Student: The target is bacterial steroid delta-isomerase: MPTHDQMVAAVHGYVNAFANNDPAAVAALFAPDATVEDPIGSPQHKGHDAILAFYTESMKTGAKLTLEGPIRTAGDYAAFAFSVSLAFKDTARIDVIDTFRFNEDGKVVEMRAYFGPNNMQGM

The starting antibody Fv is: VH: QVQLVQSGAEVKKPGASVKVSCKGSGYTFIKYFIHWVRQAPGQRLEWIGEIYPADGVIRYNQKFKGRVTLTVDISASTAYMELSSLRSEDTAVYYCARYSSETQAADIWGQGTLVTVSS VL: DVVMTQSPLSLPVTPGEPASISCRSSQSLLAIGSYYMLNWYLQKPGQSPQLLIYGASYRASGVPDRFSGSGSGTDFTLKISRVEAEDVGVYYCMQNWGLRSTFGQGTKVEIK

The predicted pose of the binder on its target:
């Protein structure tokens, strides 16, 4: 089982990778066969190459994440709320909740993002 | 019902100015961007600019900057687009549209105002 | 400037058959996740434009479910699963990712 501290460290690694414009750092958090569903209901990105490509494109927006409140963990899951700013649209704010599920080695095997158009402002 | 009603058609000579009005009704006017878009005969839609009535924030298509002025009269729930130094290529239908925060897109459009520039 | 390119520019259709319109942007329109700053409008003959799809894939209120949008990055598609006579007009894709919004050339859909 991943520890609480391992899961919290992965969440901070995710946030810091966006701050540093480093999509490879995001991809490194994931297991080789992991999935990303962002947002919920959209097609999944499966495996390292798809996940790296997704975050490479995502970071071209200049997205920066700000954690909103504490990181929650239960079992092998972490859930965290954050807001997103976008460099290309400085009035924008998007309110998001992510969940990560981890494997025994502390790698993310499943990421899901929860937001829709009604969580967006200033676009 | 939510609607945008524009002023009537105008015929202008080159070098003149035109001011098109756009009156919003059935919604809270100051809460939504107003976009201006034009369409020359047989041509694509072309974005002119946008204004946020609550605080007067304005963005212009650089192609029109210096010739276009967007304003609002909050008490009348009316937006205005003024285009100066008119040329024959400014002949077009001019639309206003309300931009919705729910859709992040222009969900209500005015009926259009034909501006004809000819000698 | 983000350049928007539609194809085809003219699309004659038979009622009851599917139709598909492509829109390509000169750069990624990604805002966040799989939300793209890409909208589709229909301008019926003699009418103002009307919103069909926002965020590449979200159907606007009152729009029939035969209309669907898809795509990612720089490539987007509007589909009509079964074309009806009321669907004729010019379809425009539009981006609002940059500081300056731009439209595609339009695709004229007509009954054959």
């Amino acid at each position: 089982m991943p520890t609480h501290d391992q899961m919290v460290a992965a969440v901070h690694g995710y946030v810091n990778a966006f701050a540093n414009n480093d999509p490879a750092a995001v991809a490194a958090l994931f297991a080789p066969d992991a999935t990303v569903e962002d947002p919920i209901g959209s097609p999944q990105h499966k495996g390292h190459d798809a996940i790296l490509a997704f975050y490479t494109e995502s970071m071209k927006t200049g997205a920066k994440l700000t954690l909103e409140g504490p990181i929650r963990t239960a079992g092998d899951y972490a859930a965290f709320a954050f807001s997103v700013s976008l460099a290309f649209k400085d009035t924008a704010r998007i309110d998001v909740i992510d969940t990560f599920r981890f494997n025994e080695d502390g790698k993310v095997v499943e990421m899901r993002a929860y937001f829709g158009p009604n969580n967006m402002q200033g676009m | 019902q939510v609607q945008l009603v524009q002023s009537g058609a105008e015929v202008k000579k080159p070098g003149a100015s035109v001011k098109v009005s756009c009156k919003g009704s059935g919604y809270t006017f100051i809460k939504y961007f107003i976009h201006w878009v034009r369409q020359a005969p047989g041509q694509r839609l072309e974005w002119i600019g946008e204004i946020y009535p609550a605080d007067g924030v304005i963005r212009y298509n650089q192609k029109f900057k210096g010739r276009v002025t967007l304003t609002v009269d909050i008490s009348a729930s009316t937006a205005y687009m003024e285009l100066s130094s008119l040329r024959s290529e400014d002949t077009a239908v001019y639309y206003c549209a309300r931009y919705s925060s729910e859709t992040q897109a222009a969900d209500i459009w005015g009926q259009g105002t034909l501006v004809t520039v000819s000698s | 400037d983000v350049v928007m390119t539609q194809s085809p520019l003219s699309l004659p259709v038979t009622p009851g058959e599917p139709a598909s319109i492509s829109c390509r942007s000169s750069q990624s329109l990604l805002a966040i996740g799989s939300y793209y700053m890409l909208n589709w409008y229909l301008q019926k003959p003699g009418q103002s434009p009307q919103l069909l799809i926002y965020g590449a894939s979200y159907r606007a209120s009152g729009v029939p479910d035969r209309f669907s949008g898809s795509g990612s990055g720089t490539d987007f598609t509007l589909k009509i699963s079964r074309v009806e006579a009321e669907d004729v007009g010019v379809y425009y894709c539009m981006q609002n990712w940059g500081l300056r919004s731009t439209f595609g050339q339009g695709t004229k859909v007509e009954i054959k």

All structures and binding effects here are computed predictions, not measurements.

The first round is HC S101E, numbering each chain sequentially, with HC and LC marking the antibody's heavy and light chains. The serine grazes target Pro117 and Met120. What happens?

Tutor: Computed binding goes up, making this the working design. Glutamate also brushes target Asn118 and Gln121, and HC Gln104 gains a hydrogen bond to target Met123's backbone. The longer side chain may help seat the loop.

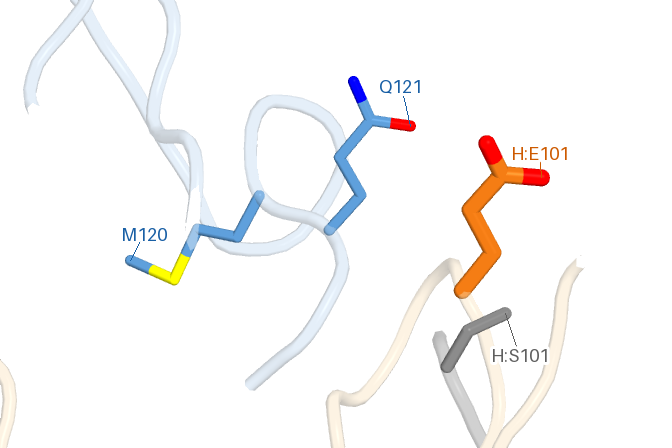
HC S101E near target Met120 and Gln121, with the old side chain gray, the new orange and the target blue. These views use one predicted model apiece and draw its polar contacts as dashes; the text goes by what most predictions agree on, which may be fewer bonds.

Student: What about HC Y52F+V57S? The tyrosine rests against target Thr91, which the valine skims.

Tutor: Predicted binding is about the same, so neither is kept. Neither new residue holds a steady contact, suggesting those with target Thr91 contribute little.

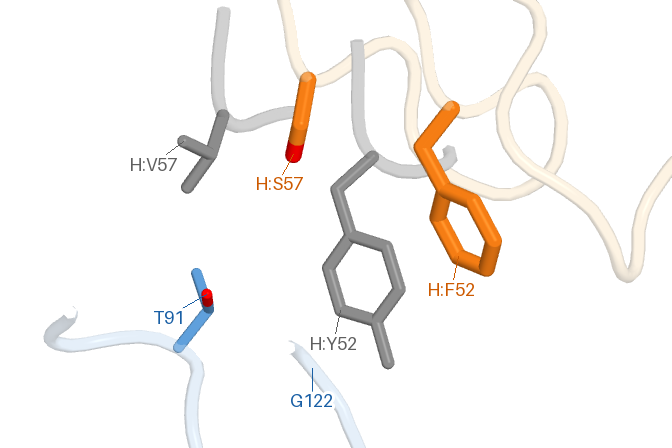
HC Y52F+V57S beside target Thr91 and Gly122.

Student: LC Trp97 lies against target Phe88. How does LC W97L fare?

Tutor: Computed binding goes down, and tryptophan stays. Leucine still meets target Phe88, but HC Gln104 switches a hydrogen bond from target Met123 to Pro117, and LC Tyr58 leaves that proline. These shifts give no clear cause.

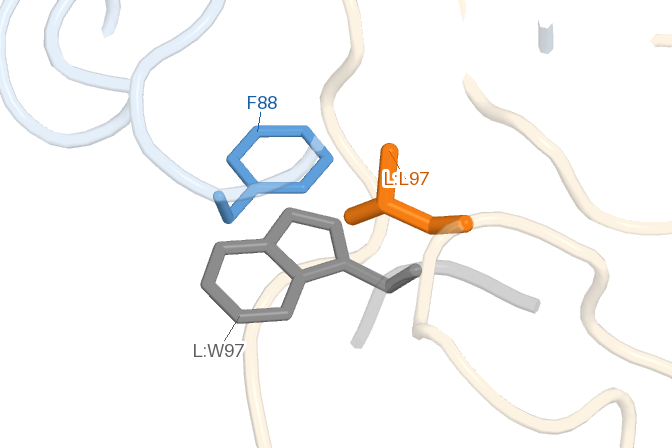
LC W97L beside target Phe88.

Student: And HC D55K+Q104A? The aspartate grazes target Thr91; the glutamine contacts target Met120, Gln121 and Met123, hydrogen-bonding to both methionine backbones.

Tutor: Predicted binding is essentially unchanged, and the working design stands. Lysine still grazes target Thr91, while alanine retains only Met123. New contacts, HC Glu101 with target Gln121 and LC Ala31 with target Phe88, may compensate.

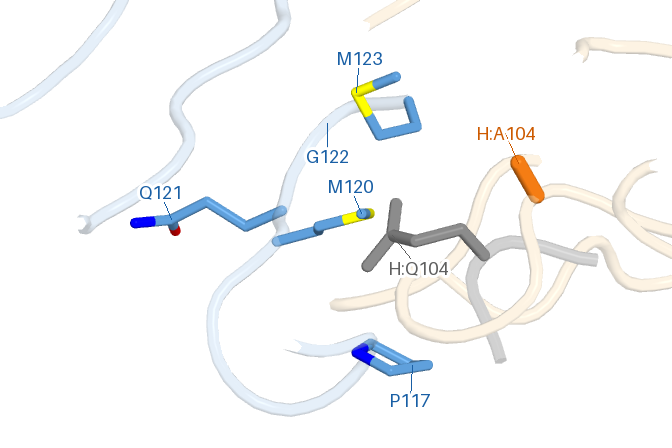
HC Q104A with target Pro117, Met120, Gln121 and Met123.

Student: In LC W97Y+G98V, the tryptophan starts against target Phe88, and the glycine's backbone hydrogen-bonds to target Lys89. What follows?

Tutor: Computed binding holds level, so the pair is dropped. Valine makes no lasting contact, but tyrosine meets target Phe88 and bonds to Lys89 through its backbone, apparently covering both roles.

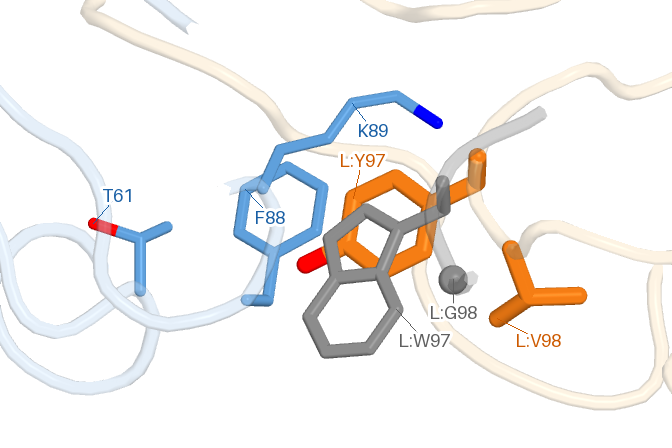
LC W97Y+G98V near target Thr61, Phe88 and Lys89.

Student: Next is HC D55E + LC I32Y. The aspartate skims target Thr91; the isoleucine sits against target Val84, Ile94 and Phe115.

Tutor: Predicted binding is improved, and both are carried forward. Glutamate remains peripheral, while tyrosine keeps isoleucine's partners and adds target Ala63, Leu65 and Val96. Better filling of this hydrophobic pocket is a plausible reason, though the round doesn't separate the replacements.

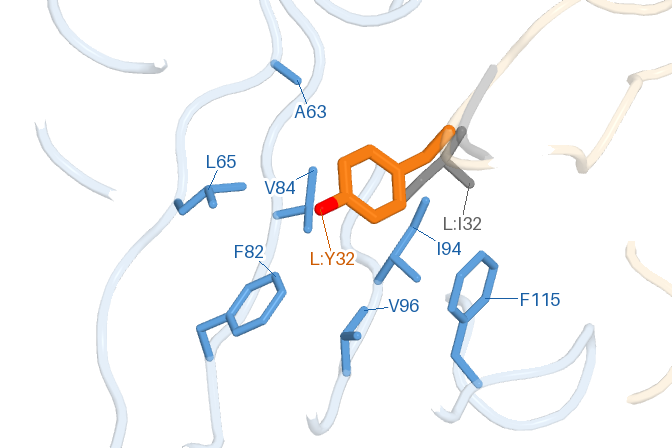
LC I32Y among target Ala63, Leu65, Val84, Ile94, Val96 and Phe115.

Student: What of HC Y52L + LC M37G? The tyrosine touches target Thr91 and Gly122, the methionine target Phe88, Lys89 and Met123.

Tutor: Predicted binding is reduced, so neither stays. Both positions lose their contacts, although HC Arg59 gains a hydrogen bond to target Thr91. Glycine may leave a gap where methionine covered nonpolar surface, but either replacement could contribute.

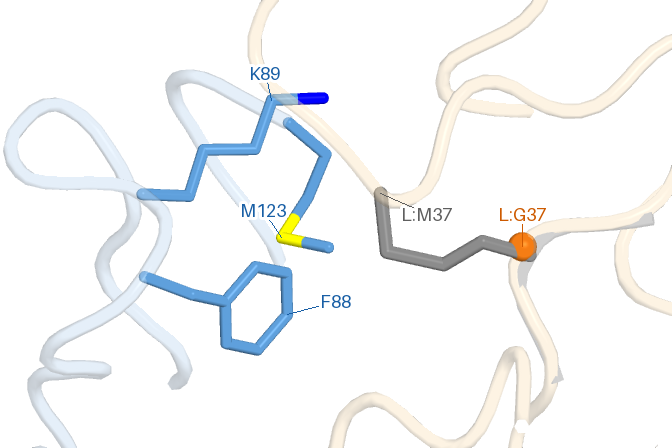
LC M37G with target Phe88, Lys89 and Met123.

Student: LC Ala31 just reaches target Thr61, Leu86, Phe88 and Met123. What does LC A31L do?

Tutor: Computed binding hardly moves, and alanine remains. Leucine nestles against target Leu86, Ile94, Met120 and Met123, but HC contacts with target Thr91 and Gly122 disappear, perhaps offsetting that.

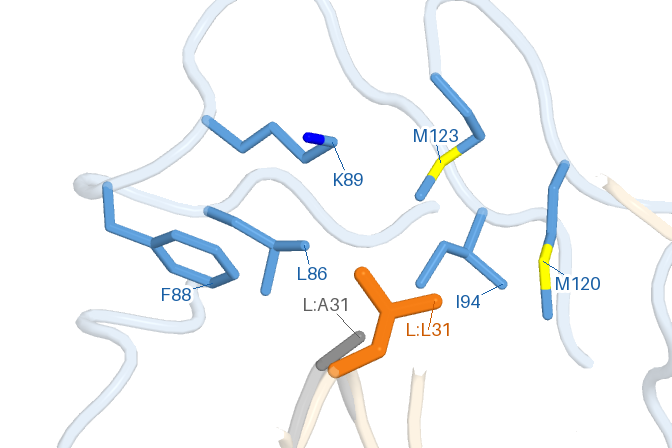
LC A31L among target Leu86, Ile94, Met120 and Met123.

Student: And LC Y35F+W97Y? The tyrosine leans on target Pro117 and Met120, the tryptophan on target Phe88.

Tutor: This pair sends computed binding down and is discarded. Those contacts persist, and phenylalanine adds target Phe115, but LC Met37 leaves target Phe88. Since LC W97Y is tolerated in another pairing, the hydroxyl of LC Tyr35 may matter, though it isn't tested alone.

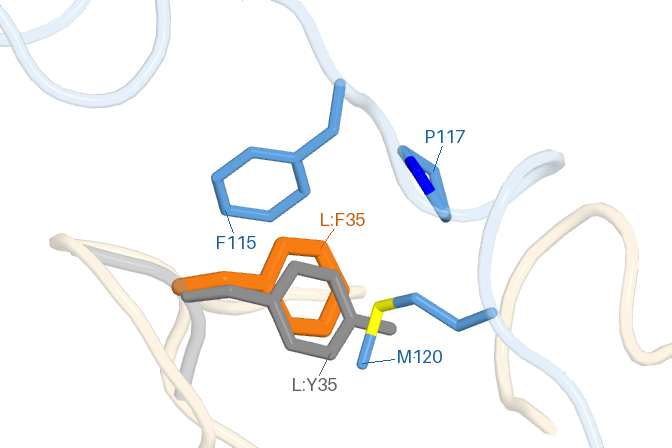
LC Y35F beside target Phe115, Pro117 and Met120.

Student: How about LC A31T+Y32I? The alanine brushes target Thr61, Leu86, Phe88 and Met123, and the tyrosine occupies the hydrophobic pocket.

Tutor: Predicted binding is sharply reduced; the working design stands. Threonine matches alanine's light contacts, while isoleucine reaches only target Val84 and Phe115. An underfilled pocket seems the likeliest cause.

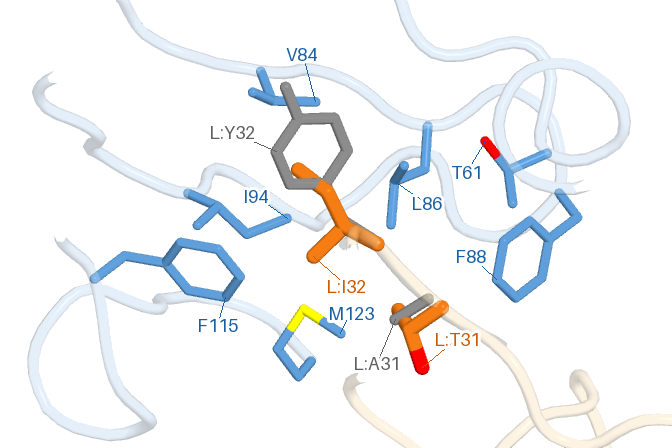
LC A31T+Y32I near target Val84, Leu86, Phe88 and Phe115.

Student: Then LC S28R+S34F. LC Ser28 has no stable partner, while LC Ser34 hydrogen-bonds to target Asp38's backbone.

Tutor: Computed binding goes down steeply, so both serines stay. Arginine forms a salt bridge with target Glu57, and phenylalanine meets target Ser42 and Pro43. At target Asp38, only the backbone-to-backbone bond survives. That spot may need a small polar residue, though the arginine could share responsibility.

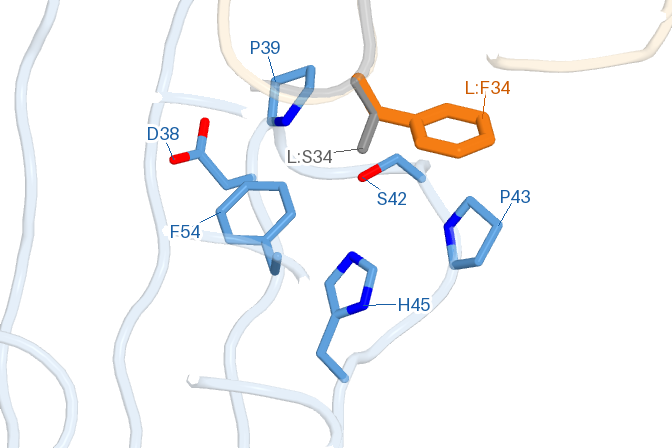
LC S34F with target Asp38, Ser42 and Pro43.

Student: LC W97L comes up again, now on the updated working design, where tryptophan still contacts target Phe88. What happens here?

Tutor: Again predicted binding is reduced, and leucine is dropped. It keeps target Phe88 and makes a backbone hydrogen bond to Lys89, but the earlier shifts at HC Gln104 and LC Tyr58 recur. The cost may be indirect.

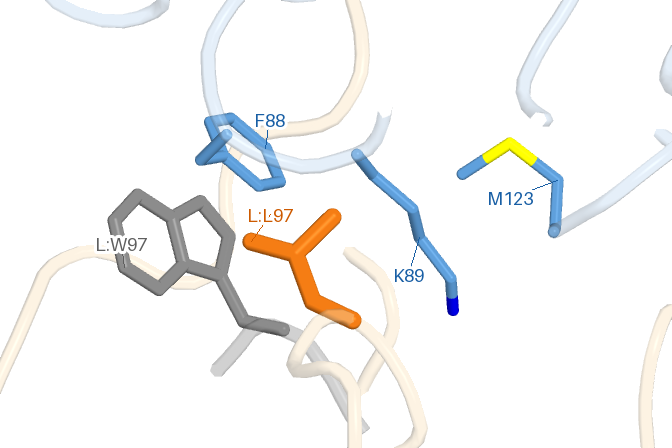
LC W97L near target Phe88, Lys89 and Met123.

Student: What about LC Y32I+M37R? The tyrosine sits in the pocket, and the methionine against target Phe88, Lys89 and Met123.

Tutor: Predicted binding is greatly reduced, and neither is kept. The modelled arrangement is too uncertain to assign contacts. Less pocket filling and a positive charge near target Lys89 are possible causes.

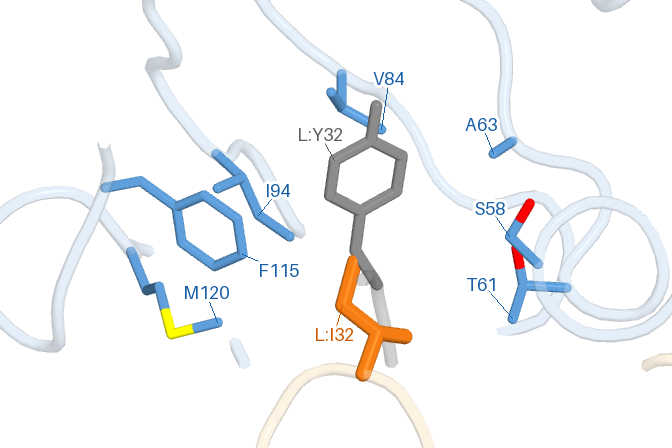
LC Y32I with target Ala63, Val84, Ile94 and Phe115.

Student: And HC E101H+Q104F? The glutamate skims target Pro117, Asn118 and Met120; the glutamine contacts target Met120 and Met123 and hydrogen-bonds to their backbones.

Tutor: Computed binding goes far down, so the pair is set aside. Histidine only grazes target Met120. Phenylalanine touches both methionines, but its ring cannot supply those hydrogen bonds. Alanine's earlier tolerance there suggests that bulk, or losing the glutamate, matters beyond the bonds themselves.

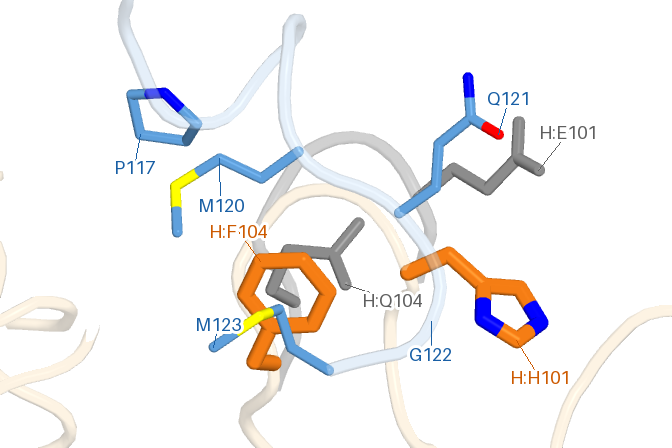
HC E101H+Q104F near target Pro117, Met120 and Met123.

Student: LC Leu30 rests on target Glu57. How does LC L30F do?

Tutor: Predicted binding is roughly unchanged, leaving leucine in place. The ring adds target Phe54, Ser58 and Thr61, while LC Tyr32 loses target Leu65, possibly trading pocket contact for helix contact.

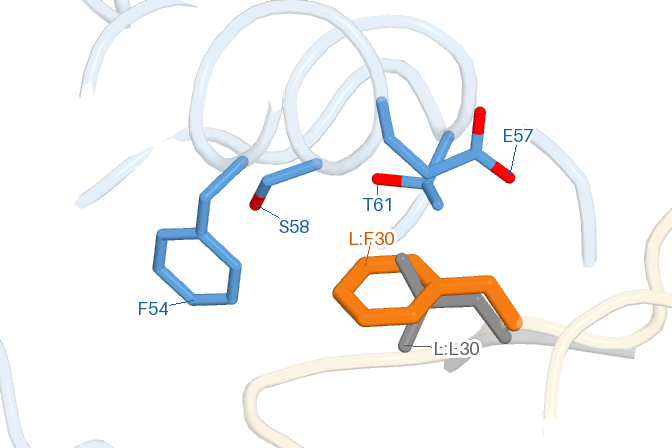
LC L30F beside target Phe54, Glu57, Ser58 and Thr61.

Student: What of HC Y52R + LC Y54G? The HC tyrosine touches target Thr91 and Gly122; the LC one, in the framework, touches target Pro117.

Tutor: Computed binding goes up, and both join the working design. Arginine only brushes target Gly122 and Met123, and glycine has no steady partner. However, HC Glu101 and HC Gln104 gain hydrogen bonds to the backbones of target Gly122 and Pro117, respectively. Removing the rings may let their loop, CDR-H3, settle closer, though neither replacement can be credited alone.

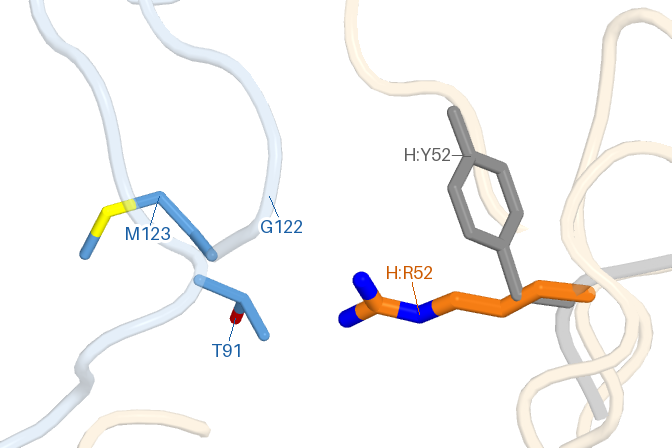
HC Y52R near target Thr91, Gly122 and Met123, with the old binder overlaid on the new pose.

Student: And LC W97Q? The tryptophan contacts target Phe88, and its backbone bonds to target Lys89.

Tutor: Computed binding stays about level, and tryptophan is retained. Glutamine loses that bond but still meets target Phe88, so an aromatic ring appears unnecessary.

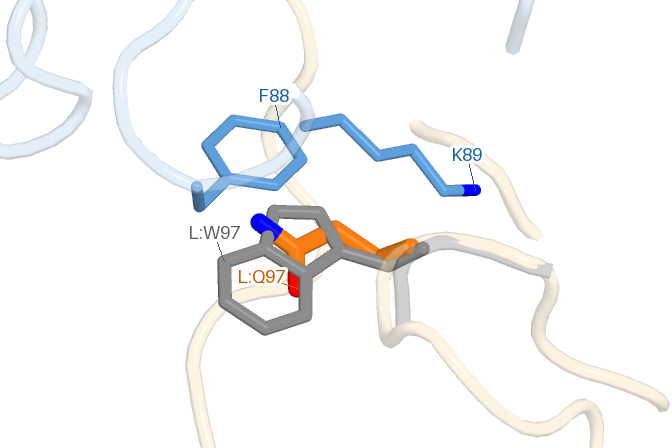
LC W97Q beside target Phe88 and Lys89.

Student: Which design is best overall?

Tutor: The one carrying HC Y52R+D55E+S101E and LC I32Y+Y54G, with predicted binding greatly improved over the start and a confidently modelled interface: VH: QVQLVQSGAEVKKPGASVKVSCKGSGYTFIKYFIHWVRQAPGQRLEWIGEIRPAEGVIRYNQKFKGRVTLTVDISASTAYMELSSLRSEDTAVYYCARYSEETQAADIWGQGTLVTVSS VL: DVVMTQSPLSLPVTPGEPASISCRSSQSLLAYGSYYMLNWYLQKPGQSPQLLIGGASYRASGVPDRFSGSGSGTDFTLKISRVEAEDVGVYYCMQNWGLRSTFGQGTKVEIK

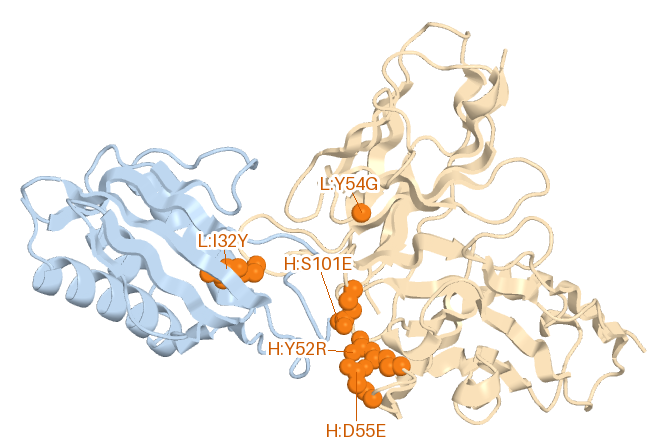
The final complex, with the target pale blue, the binder pale orange and side chains differing from the start as orange spheres.

Student: What does this target want from a binder?

Tutor: The predictions favor a large aromatic, tyrosine, at LC 32, filling the pocket around target Val84, Ile94 and Phe115. They also favor glutamate at HC 101, which joins HC Gln104 in hydrogen-bonding to the target's C-terminal backbone. Paired replacements suggest keeping a small polar serine at LC 34 by target Asp38, tyrosine at LC 35 and flexible, nonpolar methionine at LC 37, and combining HC Arg52 with LC Gly54.

They disfavor leucine at LC 97, although glutamine is tolerated, and the pairs that shrink LC 32 or put phenylalanine at LC 34 or HC 104. Larger hydrophobic residues at LC 30 and LC 31 add contacts without improving predicted binding.